Fitting a helical minibinder to a TraE/TraK family protein

The surface covered by the binder ran from a helical stretch of the target, where charged and hydrophobic side chains mingled, across neighbouring strands and loops. It belonged to a TraE/TraK family type IV conjugative transfer system protein from Enterobacter kobei.

Target sequence: MTQFAASFIYWRLNVTPENIDNNQKMILGFVPSAERDELKKALDIEAERIRKAGISTQFDTKEIRVMDDGSVQYSGVLKSSTTNGVIITPMKDQEKTYRLKLSYENGVINLHSFEELQPVSTTN

The binder had 69 residues and met this surface with two helices.

Starting binder: MTDEQRAKRLARNVKEETIRGSEHHLEDWEEFLAGLEDDDPGADEARGYIKMFREDIAEDRAVVEELKQ

Here is the predicted structure of the unmutated complex.
């Protein structure tokens, strides 16, 4: 399960305007075809945002935890930049934690959940 | 949870993540603009990104509300 989780994290969090379409195609392979329409609509909007703003991200994994319920938690640093090919504006790195749950049946991977965990109380 | 409910939850989570990302980019561009002279040619570009992110966030929040229904 952790190898499939690592692959999902890679495709999901290491994006550029040039690779976003292919990355999202890989992500859709983690859900059954009957569930893809809703996810694809959300991913298409994200891809439009990535291309329009010239956003690139890289995730530098610092810690991986397998939880008691079988979910996998990835903690690390999400590095971002915005560029239009002329001016590159550095964006602040963000510490991020993600949790995902996968299952594997009959050669098929099923993504049950993927979510960003929010900091407990840094803003009120 | 049904397959349809799971699909909607996954889609909503992607949209919410997109919004949070846009909010962080907006904050960074606002900070960048605040450090520039008013006549800096980068200021107009920064204002363009700020406007774009604000509009995108508003659009995406409306979509998230539809998915909750």
């Amino acid at each position: 399960m952790t190898q499939f989780a690592a692959s999902f994290i890679y495709w999901r969090l290491n994006v550029t305007p040039e690779n976003i379409d292919n990355n999202q195609k890989m992500i859709l392979g983690f859900v059954p075809s009957a569930e893809r329409d809703e996810l694809k609509k959300a991913l298409d909007i994200e891809a439009e945002r990535i291309r329009k703003a010239g956003i690139s991200t890289q995730f530098d994994t610092k810690e991986i935890r397998v939880m008691d319920d079988g979910s996998v938690q990835y903690s690390g640093v999400l590095k971002s930049s915005t560029t239009n090919g002329v001016i590159i504006t550095p964006m602040k790195d963000q510490e991020k934690t993600y949790r995902l749950k996968l299952s594997y049946e009959n050669g098929v991977i099923n993504l049950h959940s993927f979510e960003e965990l929010q900091p407990v109380s840094t803003t009120n | 949870m049904t397959d349809e409910q799971r699909a909607k939850r996954l889609a909503r989570n992607v949209k919410e993540e997109t919004i949070r990302g846009s909010e962080h980019h907006l904050e960074d561009w606002e900070e960048f603009l605040a450090g520039l002279e008013d006549d800096d040619p980068g200021a107009d570009e920064a204002r363009g990104y700020i406007k774009m992110f604000r509009e995108d966030i508003a659009e995406d929040r409306a979509v998230v509300e539809e998915l909750k229904q």

All structures and binding effects described here were computed, and none was measured. Each step altered the best design so far, the incumbent, and its substitutions were kept only if the result was better. Substitutions always refer to the binder.

The first step, E31F/D56P, replaced two acids: E31 in the first helix, salt-bridged to target K92, and D56 in the second, salt-bridged to target R49. The modelled interface deteriorated. F31 found no lasting partner, and P56 only grazed R49. Losing the charge pairs probably mattered, and proline may also have strained the helix.

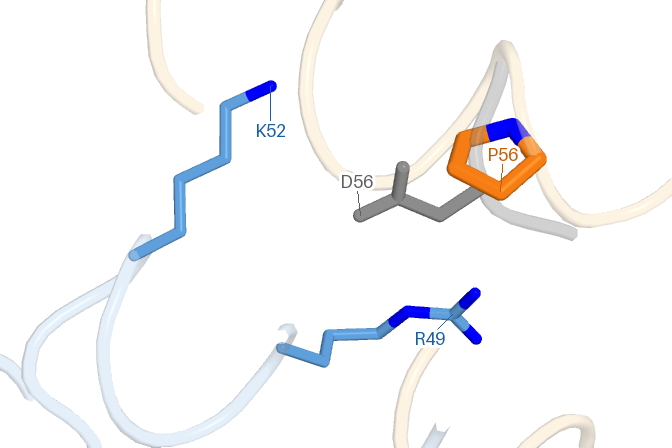
D56P near target R49 and K52, with the old side chain gray, the new one orange and target residues blue. In every panel, a dashed line is a polar contact in that particular model; the text goes by what most predictions agree on, which may be fewer bonds.

Next came K8R/E17A/D28E, all in the first helix. K8 had rested on target E38, E17 had paired with target R12 while touching Y98 and F114, and D28 had lain against target M91 and K92, hydrogen-bonding to the latter's backbone. The combination was predicted to be very harmful. R8 and A17 made little contact, and E28 kept its packing but lost the hydrogen bond. Any of these losses could have contributed.

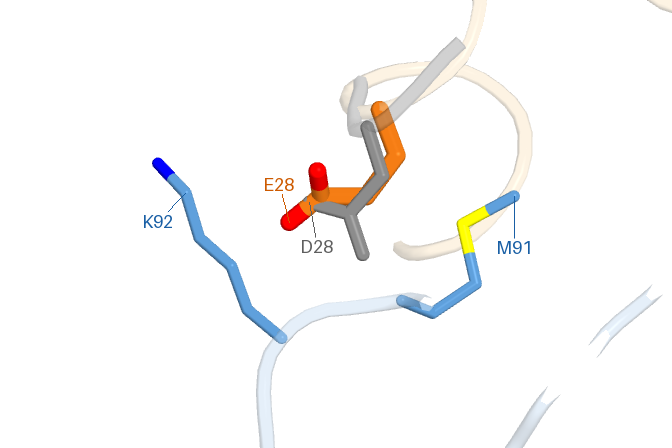
D28E beside target M91 and K92.

N13F enlarged a first-helix residue that only brushed target F114 and E115. It was predicted to be harmless, but no improvement, and was not kept. The ring settled against target S113, F114 and E115, while binder R20 lost its salt bridge to target E116, perhaps cancelling the gain.

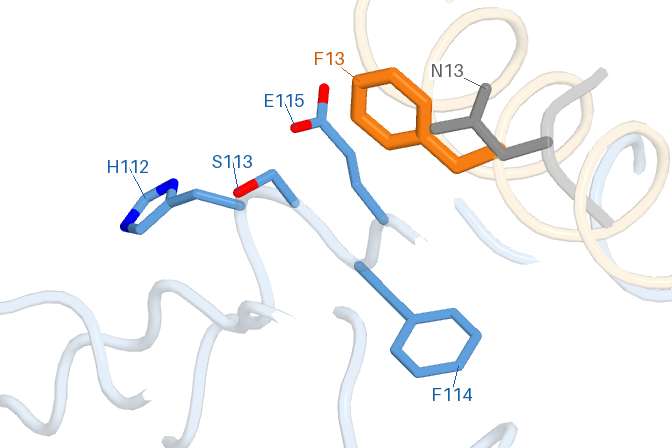
N13F beside target H112, S113, F114 and E115.

E17R/H25V/E45M changed the partner of target R12, a histidine lying on target M91, and a second-helix glutamate just reaching target N84. The modelled interface deteriorated sharply, and the binder could no longer be placed reliably. Repulsion between the new arginine and R12 was a plausible cause, though there were no contacts to inspect.

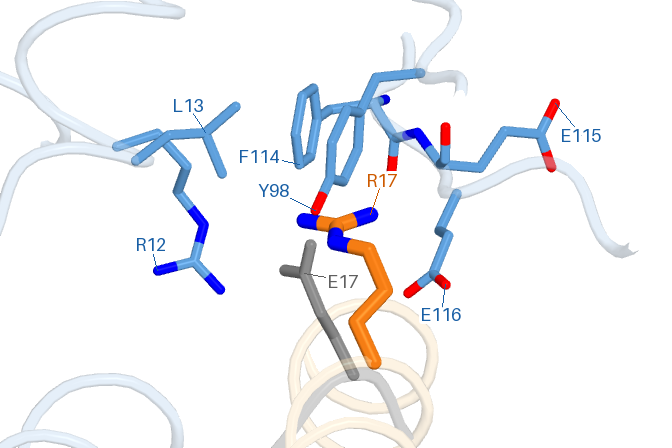
E17R, overlaid on the incumbent's pose, near target R12, Y98 and F114.

E16R/E17R combined the same charge reversal opposite target R12 with another at E16, which had no stable target contact. This was predicted to be severely harmful, again leaving no dependable binding arrangement. Suspicion fell on the shared R17, although it was never tested alone.

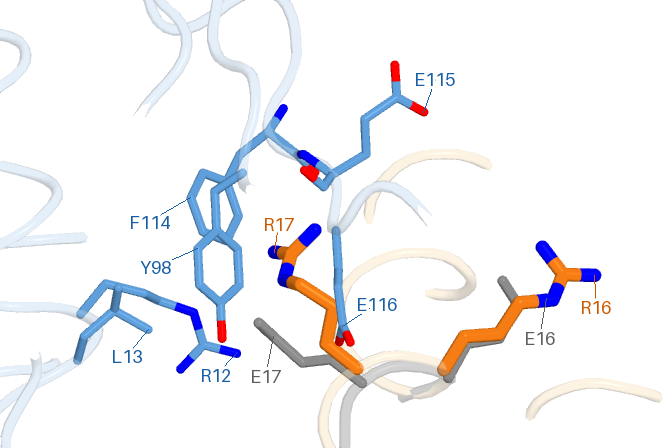
E16R/E17R, overlaid on the incumbent's pose, near target R12, F114 and E116.

E17Q removed the charge from the glutamate that paired with target R12 and touched Y98 and F114. The modelled interface improved, and this design became the incumbent. Q17 hydrogen-bonded to R12 and lay against target F114 and E116, while binder H25 gained a hydrogen bond to target S80. A neutral amide probably satisfied the arginine without bringing negative charge close to the target's E115 and E116.

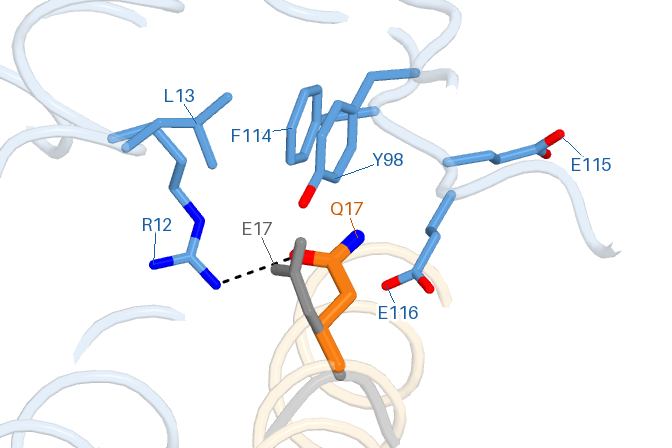
E17Q among target R12, Y98, F114 and E116.

V14A/H25F altered a first-helix valine resting on target A42 and the histidine that now contacted target I55, S80 and M91. The pair was predicted to be strongly harmful. A14 scarcely reached target R12 and L39, and F25 touched S80 and M91 without the hydrogen bond. Alanine may have left a gap, but the two effects could not be separated.

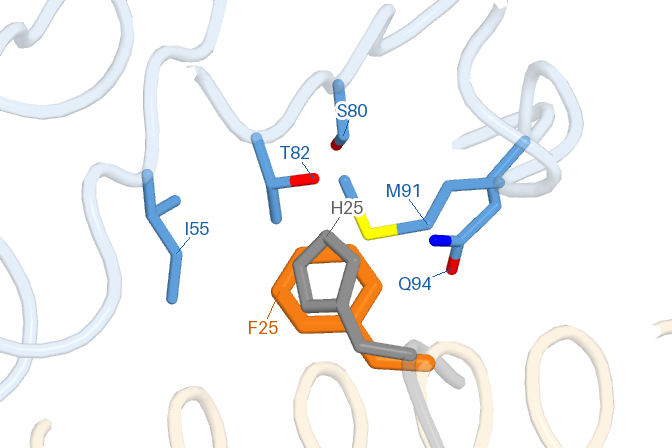
H25F near target I55, S80, T82 and M91.

Q17M exchanged the amide bonded to target R12 for a nonpolar side chain. The modelled interface deteriorated. M17 lay along target F114, E115 and E116 but offered R12 no hydrogen bond, and the bond from binder H25 to target S80 also disappeared. Packing alone seemed insufficient at position 17.

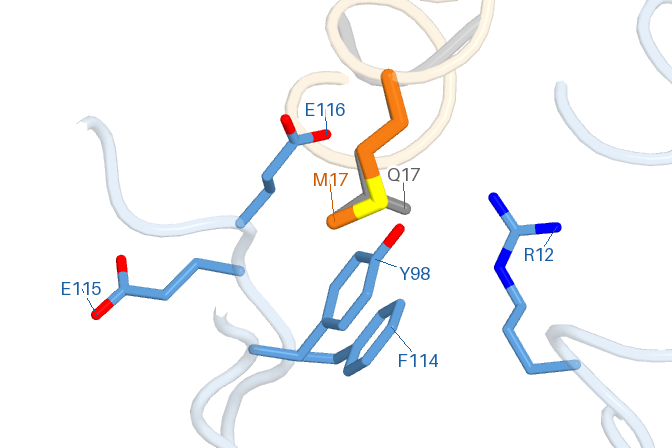
Q17M near target R12, F114, E115 and E116.

L10F/H25F/F32R changed three sites along the first helix. L10 had touched target L111 and S113, H25 had contacted target I55, S80 and M91, and F32 had lacked a regular partner. The step was predicted to be helpful, and all three substitutions were carried forward. F10 spanned target V31, L39, L111, H112 and S113, F25 added target T82 to its position's neighbours, and R32 lay on target T89 and hydrogen-bonded to the backbone of P90. Fuller packing and the new bond could both have helped. Since H25F was accommodated here, V14A became the likelier cause of the earlier setback.

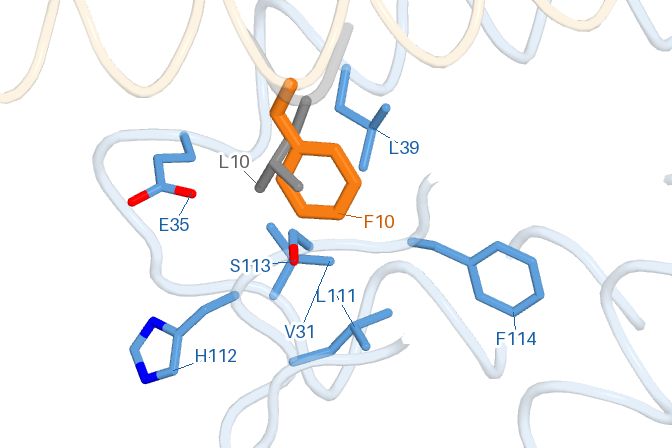
L10F among target V31, L39, L111, H112 and S113.

F10Y added a hydroxyl to the ring seated among target V31, L39 and L111. The modelled interface was essentially unchanged, so phenylalanine stayed. Y10 kept much of the packing and hydrogen-bonded to the backbone of L111, which perhaps only repaid the cost of taking the hydroxyl out of water.

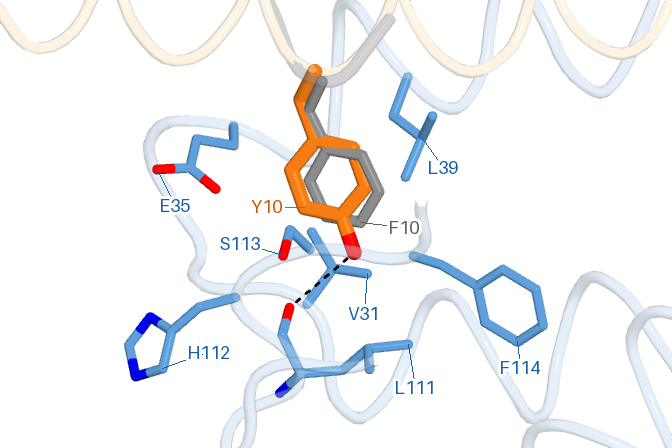
F10Y among target V31, E35, L39 and L111.

R20S/H24N shortened an arginine salt-bridged to target E116 and a histidine that touched target K92 and Q94 and bonded to the K92 backbone. The pair was predicted to be harmless, and the incumbent stood. S20 hydrogen-bonded to target K96 and E116, while N24 retained only Q94. The new polar contacts apparently made up for the old ones.

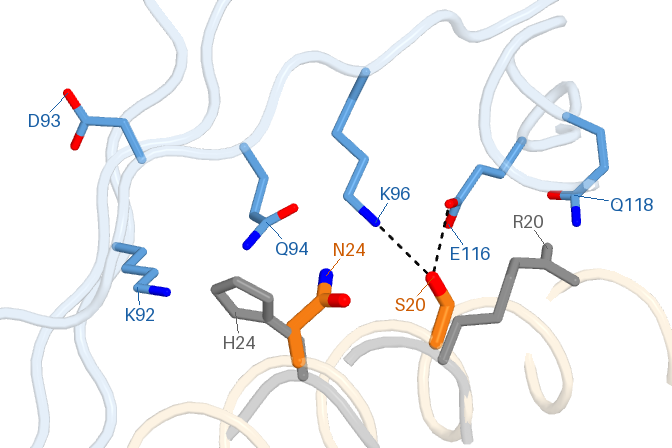
R20S/H24N near target K92, Q94, K96 and E116.

N13H/H24Q/E45Q replaced three hydrogen-bonding residues, whose target partners were E115, the K92 backbone and N84, respectively. The modelled interface deteriorated greatly. H13 merely rested on E115, Q24 bonded to target Q94 and K96 instead, and Q45 hardly reached N84. The losses may have added up, since other steps tolerated changes at positions 13 and 24.

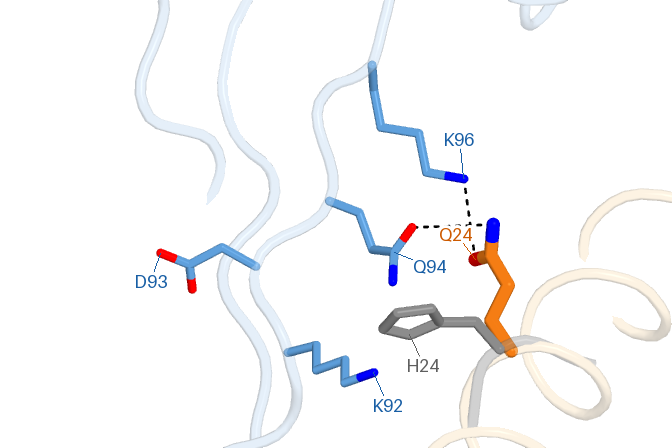
H24Q near target K92, Q94 and K96.

F10Y/H24K/L67N involved the ring beside target L111, the histidine bonded to target K92, and a second-helix leucine leaning on target E38. It was predicted to be harmful. Y10 bonded to the backbone of target L111 and H112, but K24 touched only target Q94, and N67 made no lasting contact. Because F10Y alone had been neutral, the other substitutions, or their combination with it, were the likelier cause.

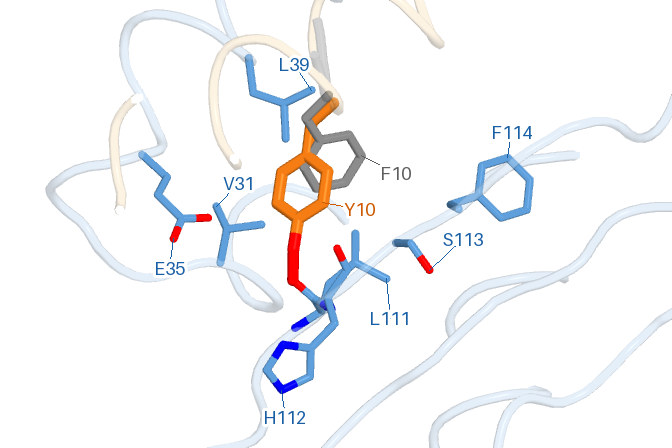
F10Y near target V31, L111 and H112.

K15L/E45I put hydrophobic residues in place of a first-helix lysine lying on target A42 and the glutamate bonded to target N84. The modelled interface improved, and both substitutions entered the incumbent. L15 packed against target I45, whereas the binder's new isoleucine only skimmed target N84 and I87. Binder K8, V14 and Q17 also gained packing, on target E38, A42 and F114 respectively. A closer fit along the target helix was a reasonable explanation, though neither substitution was isolated.

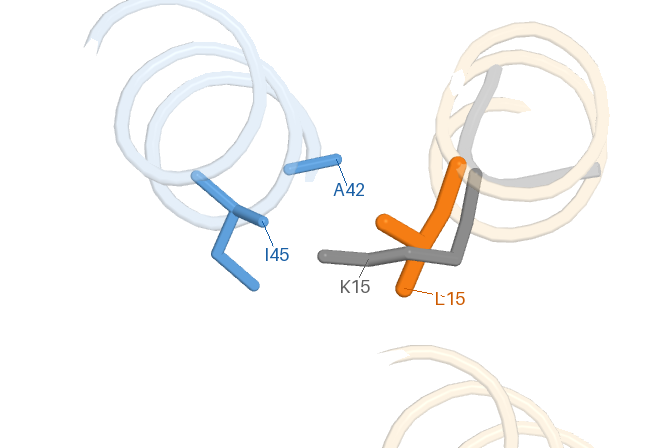
K15L beside target A42 and I45.

R9Y replaced a first-helix arginine with no consistent target partner. The modelled interface held level, and the substitution was dropped. Y9 just grazed target E115, suggesting that this position lay too far out to contribute much.

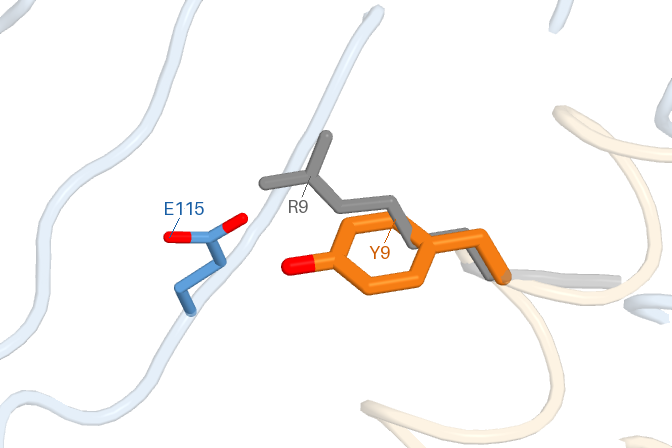
R9Y near target E115.

In the second helix, D60N/L67K changed an aspartate salt-bridged to target R49 and the leucine on target E38. This step was predicted to be harmful. K67 formed a salt bridge with E38, but N60 only brushed target I45, and binder D56 lost its own bridge to R49 as well. The new charge pair apparently could not make up for the disruption around R49.

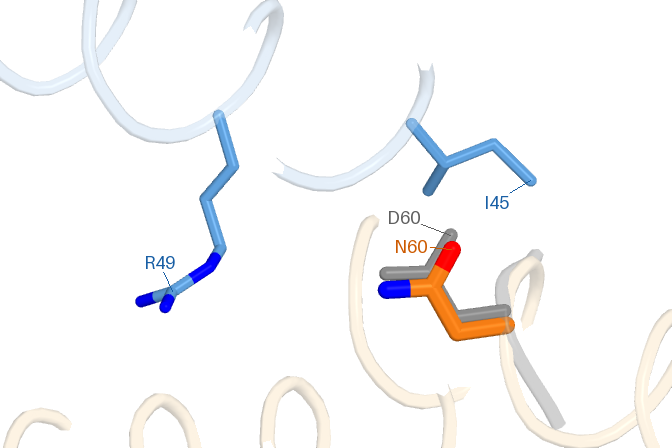
D60N near target I45 and R49.

R6P/H24E removed an arginine paired with target E35 and the histidine bonded to the backbone of target K92. The modelled interface deteriorated. P6 had no stable contact and may have disturbed the first helix. E24 gained a salt bridge to target K96, but sat near the like charge of target E116, which probably offset the benefit.

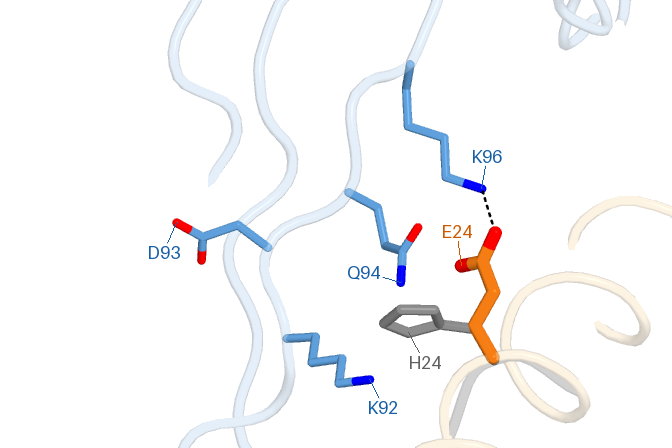
H24E near target K92, Q94 and K96.

D3E/D56S/L67I altered an aspartate resting on target A34, another paired with target R49 and K52, and the leucine on target E38. The set was predicted to be harmless but did not displace the incumbent. E3 stayed on A34, S56 touched R49 without either salt bridge, and I67 barely reached E38. The charge at position 56 seemed dispensable, perhaps because binder E59 and D60 remained to pair with R49.

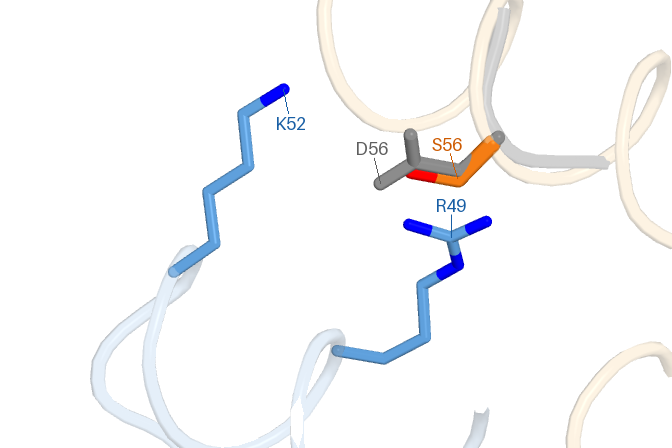
D56S beside target R49 and K52.

The best design overall carried L10F/K15L/E17Q/H25F/F32R/E45I. Its modelled interface was greatly improved over the start and was predicted with confidence.

Final binder: MTDEQRAKRFARNVLEQTIRGSEHFLEDWEERLAGLEDDDPGADIARGYIKMFREDIAEDRAVVEELKQ

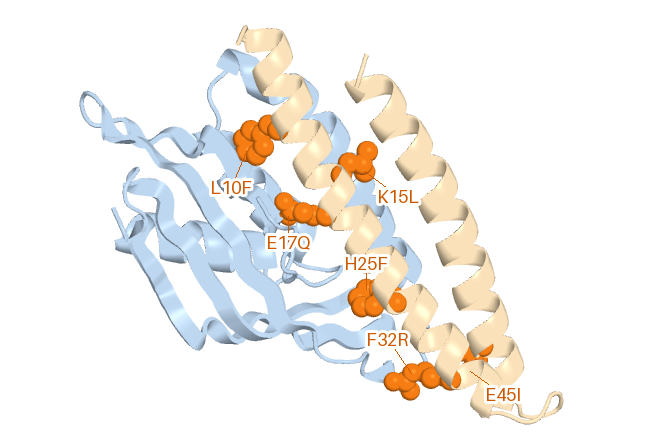
The whole final complex, with the target pale blue, the binder pale orange and side chains that differ from the start as orange spheres.

Taken together, the predictions favored a first helix with hydrophobic anchors and well-placed polar groups. Binder position 10 suited an aromatic ring, phenylalanine or tyrosine, against target V31, L39 and L111. Valine at 14 and leucine at 15 covered target L39, A42 and I45, phenylalanine at 25 met target I55 and M91, and arginine at 32 reached the backbone of target P90, although these preferences came from combined substitutions. The clearest evidence concerned position 17, where a neutral hydrogen-bonding partner for target R12, glutamine, outperformed both glutamate and methionine.

Around those anchors, the predictions favored keeping binder D60 opposite target R49, binder R6 opposite target E35, and binder D28 on the backbone of target K92. They argued against arginine or alanine at 17, a smaller residue at 14, proline in either helix, and giving up several hydrogen bonds at once, again with the blame shared among substitutions made together. Extra aromatic bulk at binder positions 9 and 13 brought no predicted benefit.